# Fitting a minibinder to a phage major capsid protein

The binder covers a surface of helices and an adjoining loop on a phage major capsid protein from Gemmatimonadota, where charged side chains lie among small residues and exposed backbone. All structures and outcomes here are computed, not measured.

Target sequence, possibly one domain of the protein: MPMDSFEQQQQDLDPHRKEERDAAAVELAGRIRQKGVEVSGTETSAQLDDLNTAIDRFEAAVTARGGDPMINTPTSVPPENPDFVVPRRDEGEDIDTYTGRIIAAGGRLEKADL

Starting minibinder, 83 residues: PSKRERLIRIAIRRLQFLAEEQRGSPLAEALAALLRAVEERSPRGFAEALRGARELQRQYRRRNRFVGEDEIKPIVRALEQLA

Backbone model:
Amino acid sequence: MPMDSFEQQQQDLDPHRKEERDAAAVELAGRIRQKGVEVSGTETSAQLDDLNTAIDRFEAAVTARGGDPMINTPTSVPPENPDFVVPRRDEGEDIDTYTGRIIAAGGRLEKADL
Amino acid sequence: PSKRERLIRIAIRRLQFLAEEQRGSPLAEALAALLRAVEERSPRGFAEALRGARELQRQYRRRNRFVGEDEIKPIVRALEQLA
Repeated sequence: MPMDSFEQQQQDLDPHRKEERDAAAVELAGRIRQKGVEVSGTETSAQLDDLNTAIDRFEAAVTARGGDPMINTPTSVPPENPDFVVPRRDEGEDIDTYTGRIIAAGGRLEKADL
Repeated sequence: PSKRERLIRIAIRRLQFLAEEQRGSPLAEALAALLRAVEERSPRGFAEALRGARELQRQYRRRNRFVGEDEIKPIVRALEQLA
């Protein structure tokens, strides 16, 4: 039986470009997981880059407030300040929606009088 | 503790962690020098440490963009507010 149309589309792509994209996504996912943030492994490198940028901006906001991002993570028990912890991903949450929540949380932290 | 003291503690904690992680690497001496500069708790010490941390960040970016660069970022951010 021939491959289905989805697999045929995959074969039409430049294999070297796909391998590079997959490797980049794996590296980004690993960096994100080291920060205590969940990623499923099915996200694109563009999605992971947007997520990582949002997390990085959130951490910058924490530092600006005198907080330490390494002790205020989703895996900290307990964190120094719960307001300095990047939002956790909800079960089944779309990555772009989650990224938006992190951006919103970072914006609130940047504007808060703490 | 004050925001200034919290920032100093962040820089010290991160530099201690990195220096231990880098034991045996050519970067260990550079990290130790940055730590001592921060421990001086002086404007000159902070400015010196910031300059060195930014250089290390550039070197990490060229050699290992992900792990080293991410670890140096909190140090640079804290020092930028202190210097």

Initially, binder helix 1 meets the loop, where I10 rests against target D68 and both R13 and R14 form salt bridges to it. From binder helix 4, K73 and R77 pair with target D56.

## 1. Q81→H

Problem: Would Q81→H hurt the binder's predicted grip on the target?

Solution: No, it is expected to improve it. In helix 4, binder Q81 only grazes target T63 and A64, whereas histidine settles against A64. Its flat ring may cover the alanine's methyl group better than a flexible amide does. H81 is carried forward.

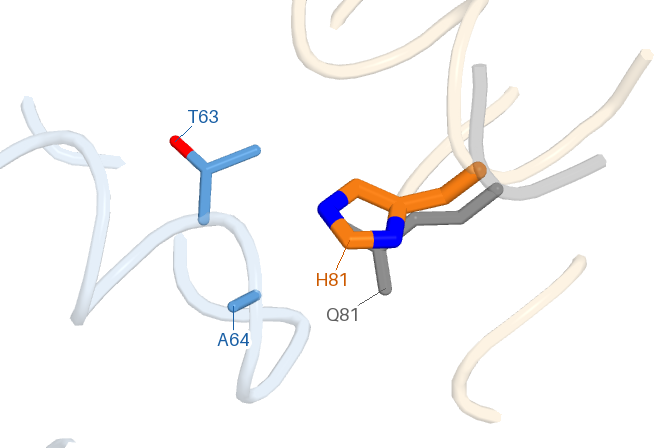
Q81→H beside target T63 and A64, with the old side chain gray, the new one orange and target residues blue. The close-ups each come from a single predicted structure, whose polar contacts are dashed; a bond that most other predictions lack is treated as absent in the text.

## 2. I10→N

Problem: Where does the I10→N mutant stand relative to the best design so far?

Solution: Far behind in predicted binding. Binder I10 lies against target D68, but with asparagine the binder has no reliable placement. A branched hydrocarbon probably fits the loop better than a polar amide, which is costly to remove from water. I10 stays.

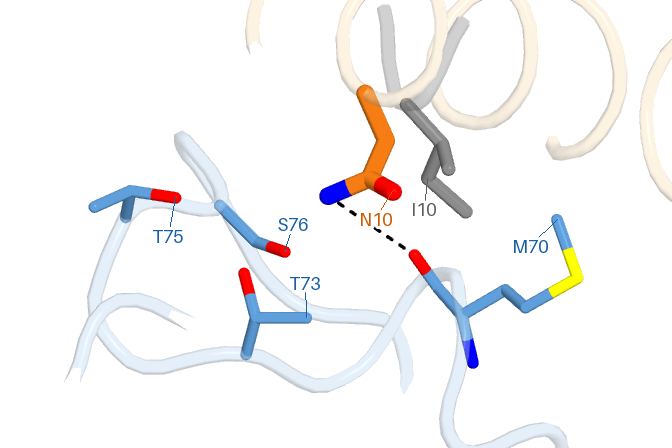
I10→N with target M70, T73, T75 and S76, the old binder overlaid on the new pose.

## 3. Q59→E

Problem: What does Q59→E do to predicted target engagement?

Solution: Probably very little. Neither side chain at this helix 3 position keeps contact with the target, which may explain why the added charge is tolerated. Binder I10 picks up contact with target G67 without evident benefit, and the substitution is not kept.

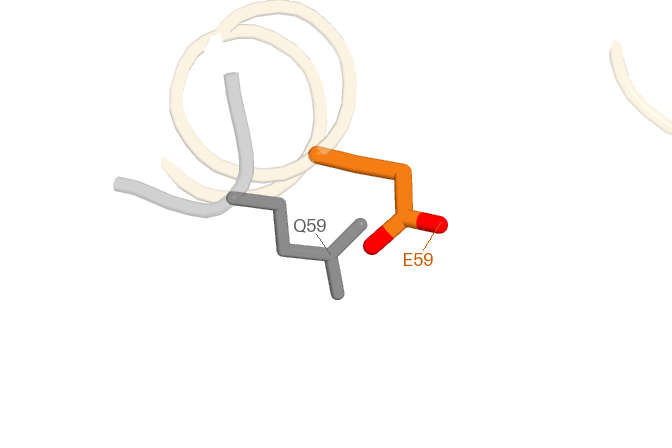
Q59→E, with no target residue near enough to draw.

## 4. L7→Y

Problem: Does the L7→Y mutant retain less predicted affinity than the best design so far?

Solution: Yes, far less is predicted. Binder L7, in helix 1, nestles against target T63 and G66, where helix gives way to loop. The mutant's placement is uncertain, perhaps because tyrosine is too bulky for so close an approach. L7 stays.

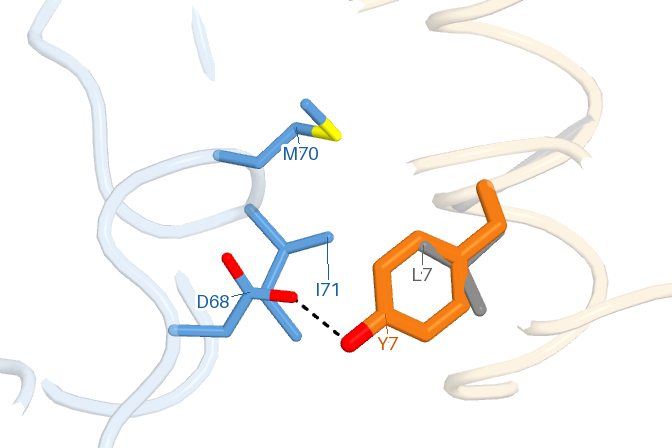
L7→Y with target D68, M70 and I71, the old binder overlaid on the new pose.

## 5. D70→W

Problem: Assume D70→W is introduced. Is binding predicted to drop?

Solution: Yes, it is predicted to drop sharply. Binder D70, in helix 4, forms a salt bridge with target R31, while the mutant gives no convincing complex. Tryptophan removes the complementary charge and adds bulk, and either could be responsible. D70 stays.

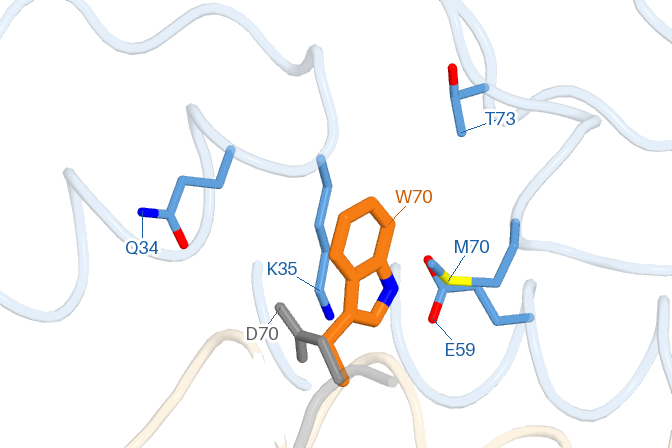
D70→W with target Q34, K35, E59, M70 and T73, the old binder overlaid on the new pose.

## 6. E71→K

Problem: Would E71→K loosen the binder's modelled grip?

Solution: No, it is predicted to tighten it. Neither residue at this helix 4 position touches the target consistently, so contacts do not explain the gain. A longer-range effect of the charge reversal is possible. K71 is carried forward alongside H81.

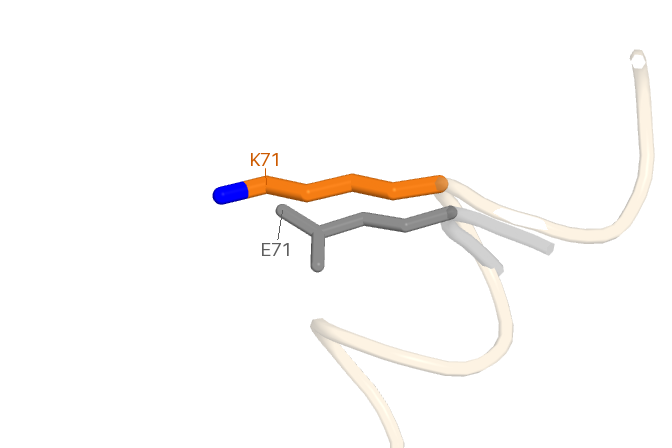
E71→K, with no target residue near enough to draw.

## 7. I10→N

Problem: With binder K71 in place, how does I10→N compare with the best design so far?

Solution: Its predicted binding trails badly. The fit of binder I10 against target D68 again gives way to an uncertain arrangement, so K71 apparently cannot compensate. The mutant is dropped.

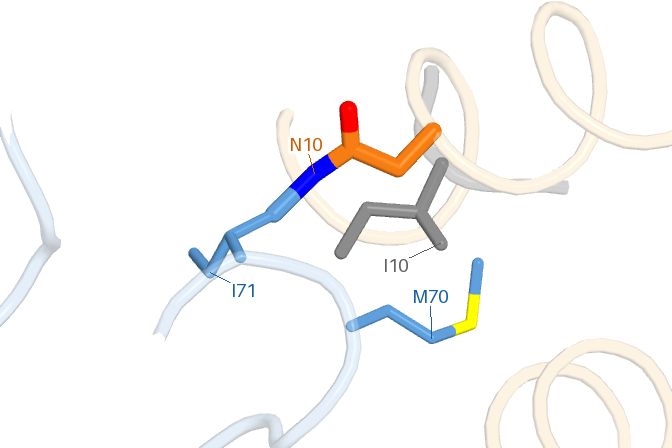
I10→N with target M70 and I71, the old binder overlaid on the new pose.

## 8. R13→L and D70→W

Problem: What consequence do you predict from combining R13→L and D70→W?

Solution: Probably much weaker engagement. Binder R13 pairs with target D68, and binder D70 with target R31. Neither replacement can form a salt bridge, and no dependable complex emerges. D70→W is already damaging alone, so the cost of R13→L is unknown. Neither is kept.

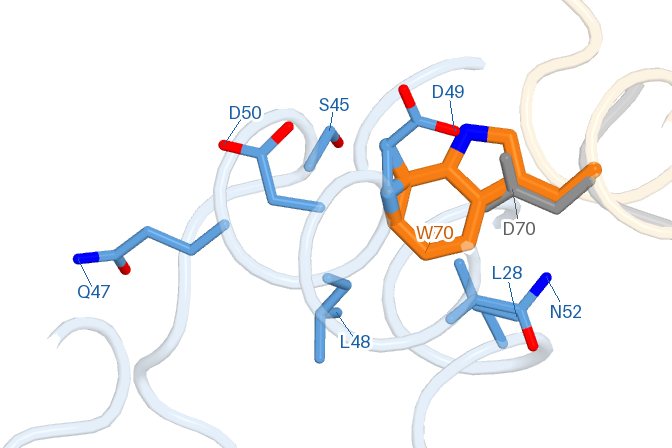
D70→W with target residues including L28, Q47 and D49, the old binder overlaid on the new pose.

## 9. I10→R

Problem: Does the I10→R mutant hold less computed affinity than the best design so far?

Solution: Yes, it is expected to hold much less. Arginine might seem a natural partner for target D68, which binder I10 touches, yet the mutant cannot be placed with confidence. Together with the asparagine results, this suggests a need for compact, nonpolar packing. I10 stays.

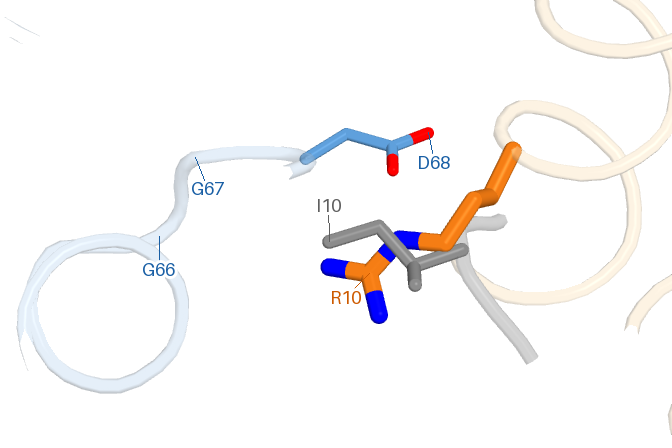
I10→R beside target G66, G67 and D68.

## 10. K3→R

Problem: Suppose K3→R is introduced. Is binding predicted to fall?

Solution: No, it is predicted to rise. In helix 1, arginine preserves lysine's hydrogen bond to the backbone of target A64 but loses its packing against target R65. Elsewhere, binder F66 gains contact with target E27, while binder K73 approaches the like-charged target R31. These mixed changes leave the gain without a clear explanation. R3 is carried forward.

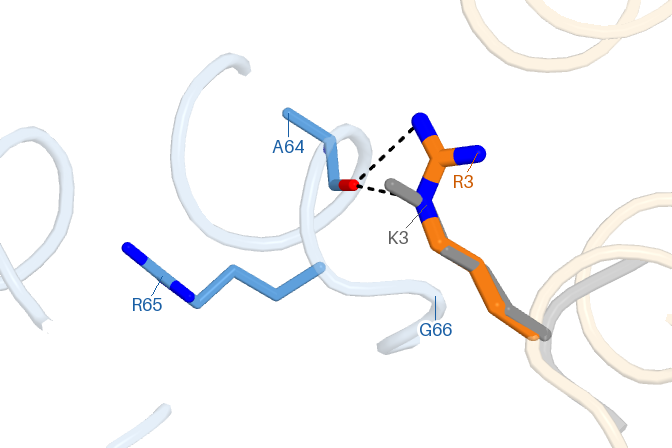
K3→R beside target A64, R65 and G66.

## 11. I10→N

Problem: With binder R3 present, would I10→N hurt the predicted grip?

Solution: Yes, modelled binding weakens greatly. Binder I10 now lies across target G66, G67 and D68, and asparagine again leaves the docking in doubt. Glycines expose backbone, which isoleucine plausibly covers more snugly. I10 stays.

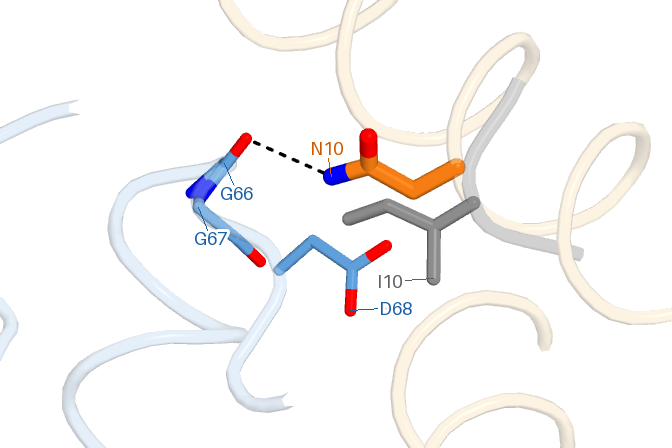
I10→N beside target G66, G67 and D68.

## 12. I10→N and R65→P

Problem: Where does a mutant with I10→N and R65→P stand against the best design so far?

Solution: Far behind in expected binding. Binder I10 covers target G66 through D68, while binder R65, in helix 4, has no lasting target contact. The mutant has no trustworthy placement. Losing I10 could account for that alone, so little is learned about proline. Neither substitution is kept.

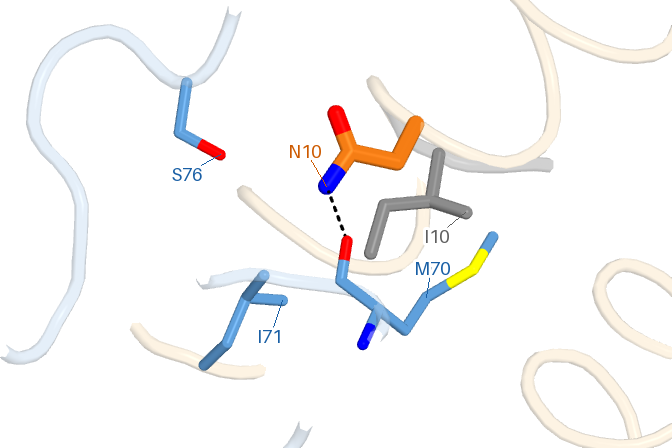
I10→N with target M70, I71 and S76, the old binder overlaid on the new pose.

## 13. L7→F and D70→N

Problem: How should L7→F with D70→N affect target engagement?

Solution: Much weaker engagement is predicted. Binder L7 sits against target T63 and G66, and binder D70 pairs with target R31, but the mutant's arrangement is unresolved. Aromatic bulk at position 7 and lost charge at position 70 both fit earlier results, though their effects cannot be separated. Both substitutions are dropped.

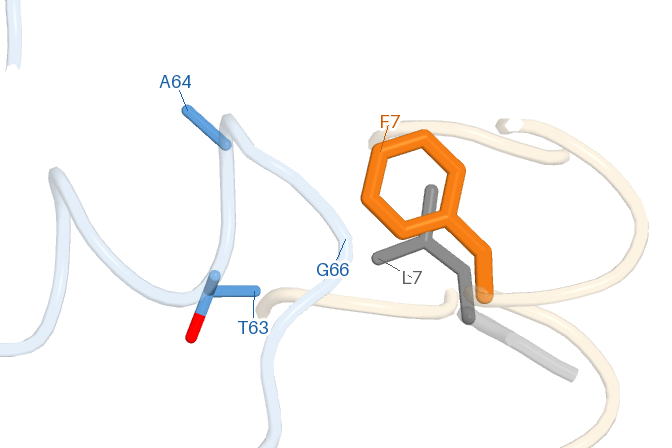
L7→F beside target T63, A64 and G66.

## 14. R65→P and A78→I

Problem: Does a mutant with R65→P and A78→I retain less predicted affinity than the best design so far?

Solution: No, it is predicted to hold far more. Where binder R65 has no stable contact, proline rests against target E27 and R31. Further along helix 4, position 78 only brushes target T63, whether alanine or isoleucine.

Binder F66 also gains contact with target G30 and Q34, and binder D70 adds a salt bridge to target K35. Binder K73 is no longer close to the like-charged target R31, while binder R6 loses its packing against target G66.

Proline's rigid ring may seat this end of helix 4 against the target, and isoleucine may alter packing within the binder. Neither is tested alone, so the gain belongs to the pair. Both are carried forward.

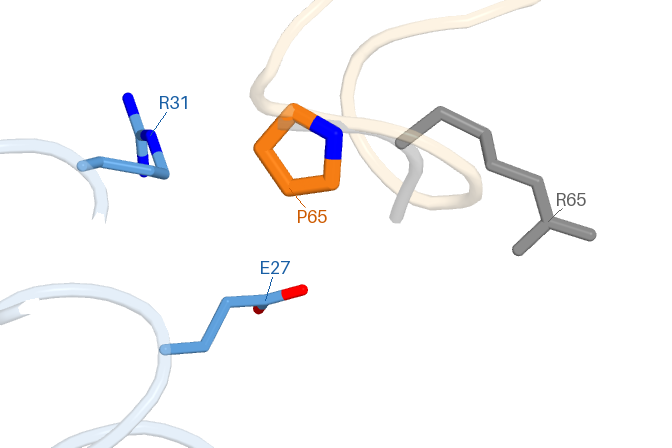
R65→P beside target E27 and R31.

## 15. R14→I

Problem: Assume R14→I is introduced. Is binding predicted to decline?

Solution: Yes, a steep decline is predicted. Binder R14, in helix 1, forms a salt bridge with target D68 and lies against target M70. With isoleucine, no credible complex emerges, probably because it offers neither arginine's charge nor its reach. R14 stays.

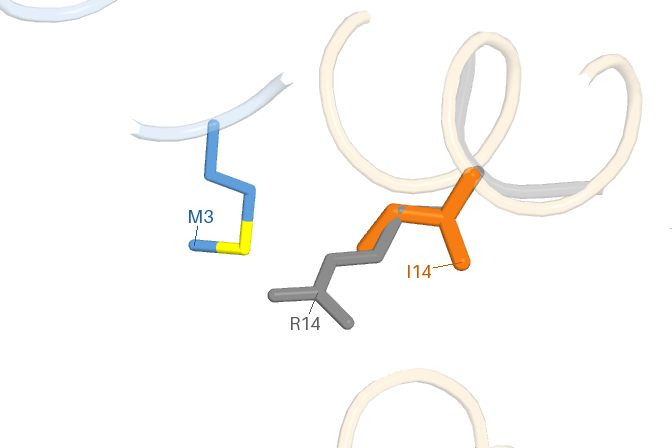
R14→I with target M3, the old binder overlaid on the new pose.

## 16. R14→P and K73→L

Problem: Would R14→P with K73→L hurt the binder's computed grip?

Solution: Yes, predicted binding weakens greatly. The substitutions remove the charges that pair binder R14 with target D68 and binder K73 with target D56, and the docking becomes unreliable. Proline could also distort helix 1. The separate costs are unknown, and neither substitution is kept.

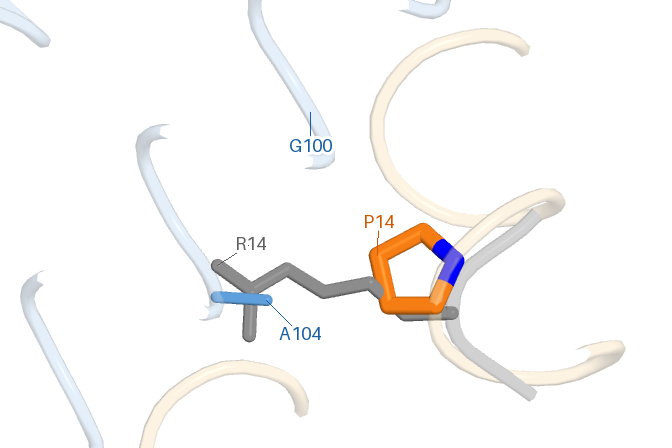
R14→P with target G100 and A104, the old binder overlaid on the new pose.

## What the predictions favor

The best design overall is mutant 14, which carries K3→R, R65→P, E71→K, A78→I and Q81→H. Its interface is confidently modelled, and its predicted binding is far better than that of the starting design.

Final sequence: PSRRERLIRIAIRRLQFLAEEQRGSPLAEALAALLRAVEERSPRGFAEALRGARELQRQYRRRNPFVGEDKIKPIVRILEHLA

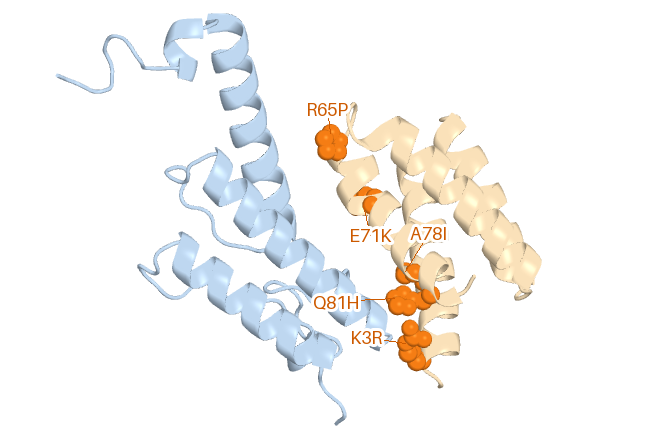
The final complex, with the target pale blue, the binder pale orange and side chains that differ from the start as orange spheres.

On binder helix 1, the predictions favor aliphatic side chains beside long, positive ones. L7 and I10 cover target T63 and the loop from G66 to D68, while R13 and R14 pair with target D68. Binder R14 and F17 lie against target M70, and binder R3 and R6 hydrogen-bond to the target's backbone.

On binder helix 4, they favor matched charges: acidic D70 facing target R31 and K35, and basic K73 and R77 facing target D56. Rings flank these, with binder P65 and F66 against the target helix bearing E27 and R31, and binder H81 against target A64. Binder P65 and I78 are supported only as a pair, and K71 is favored without steady target contact.

The predictions argue against polar or charged replacements for binder I10, aromatic bulk at position 7, and hydrophobic replacements for R14 or D70. Keeping binder R13 and K73 is also prudent, although their removal is tested only alongside other substitutions.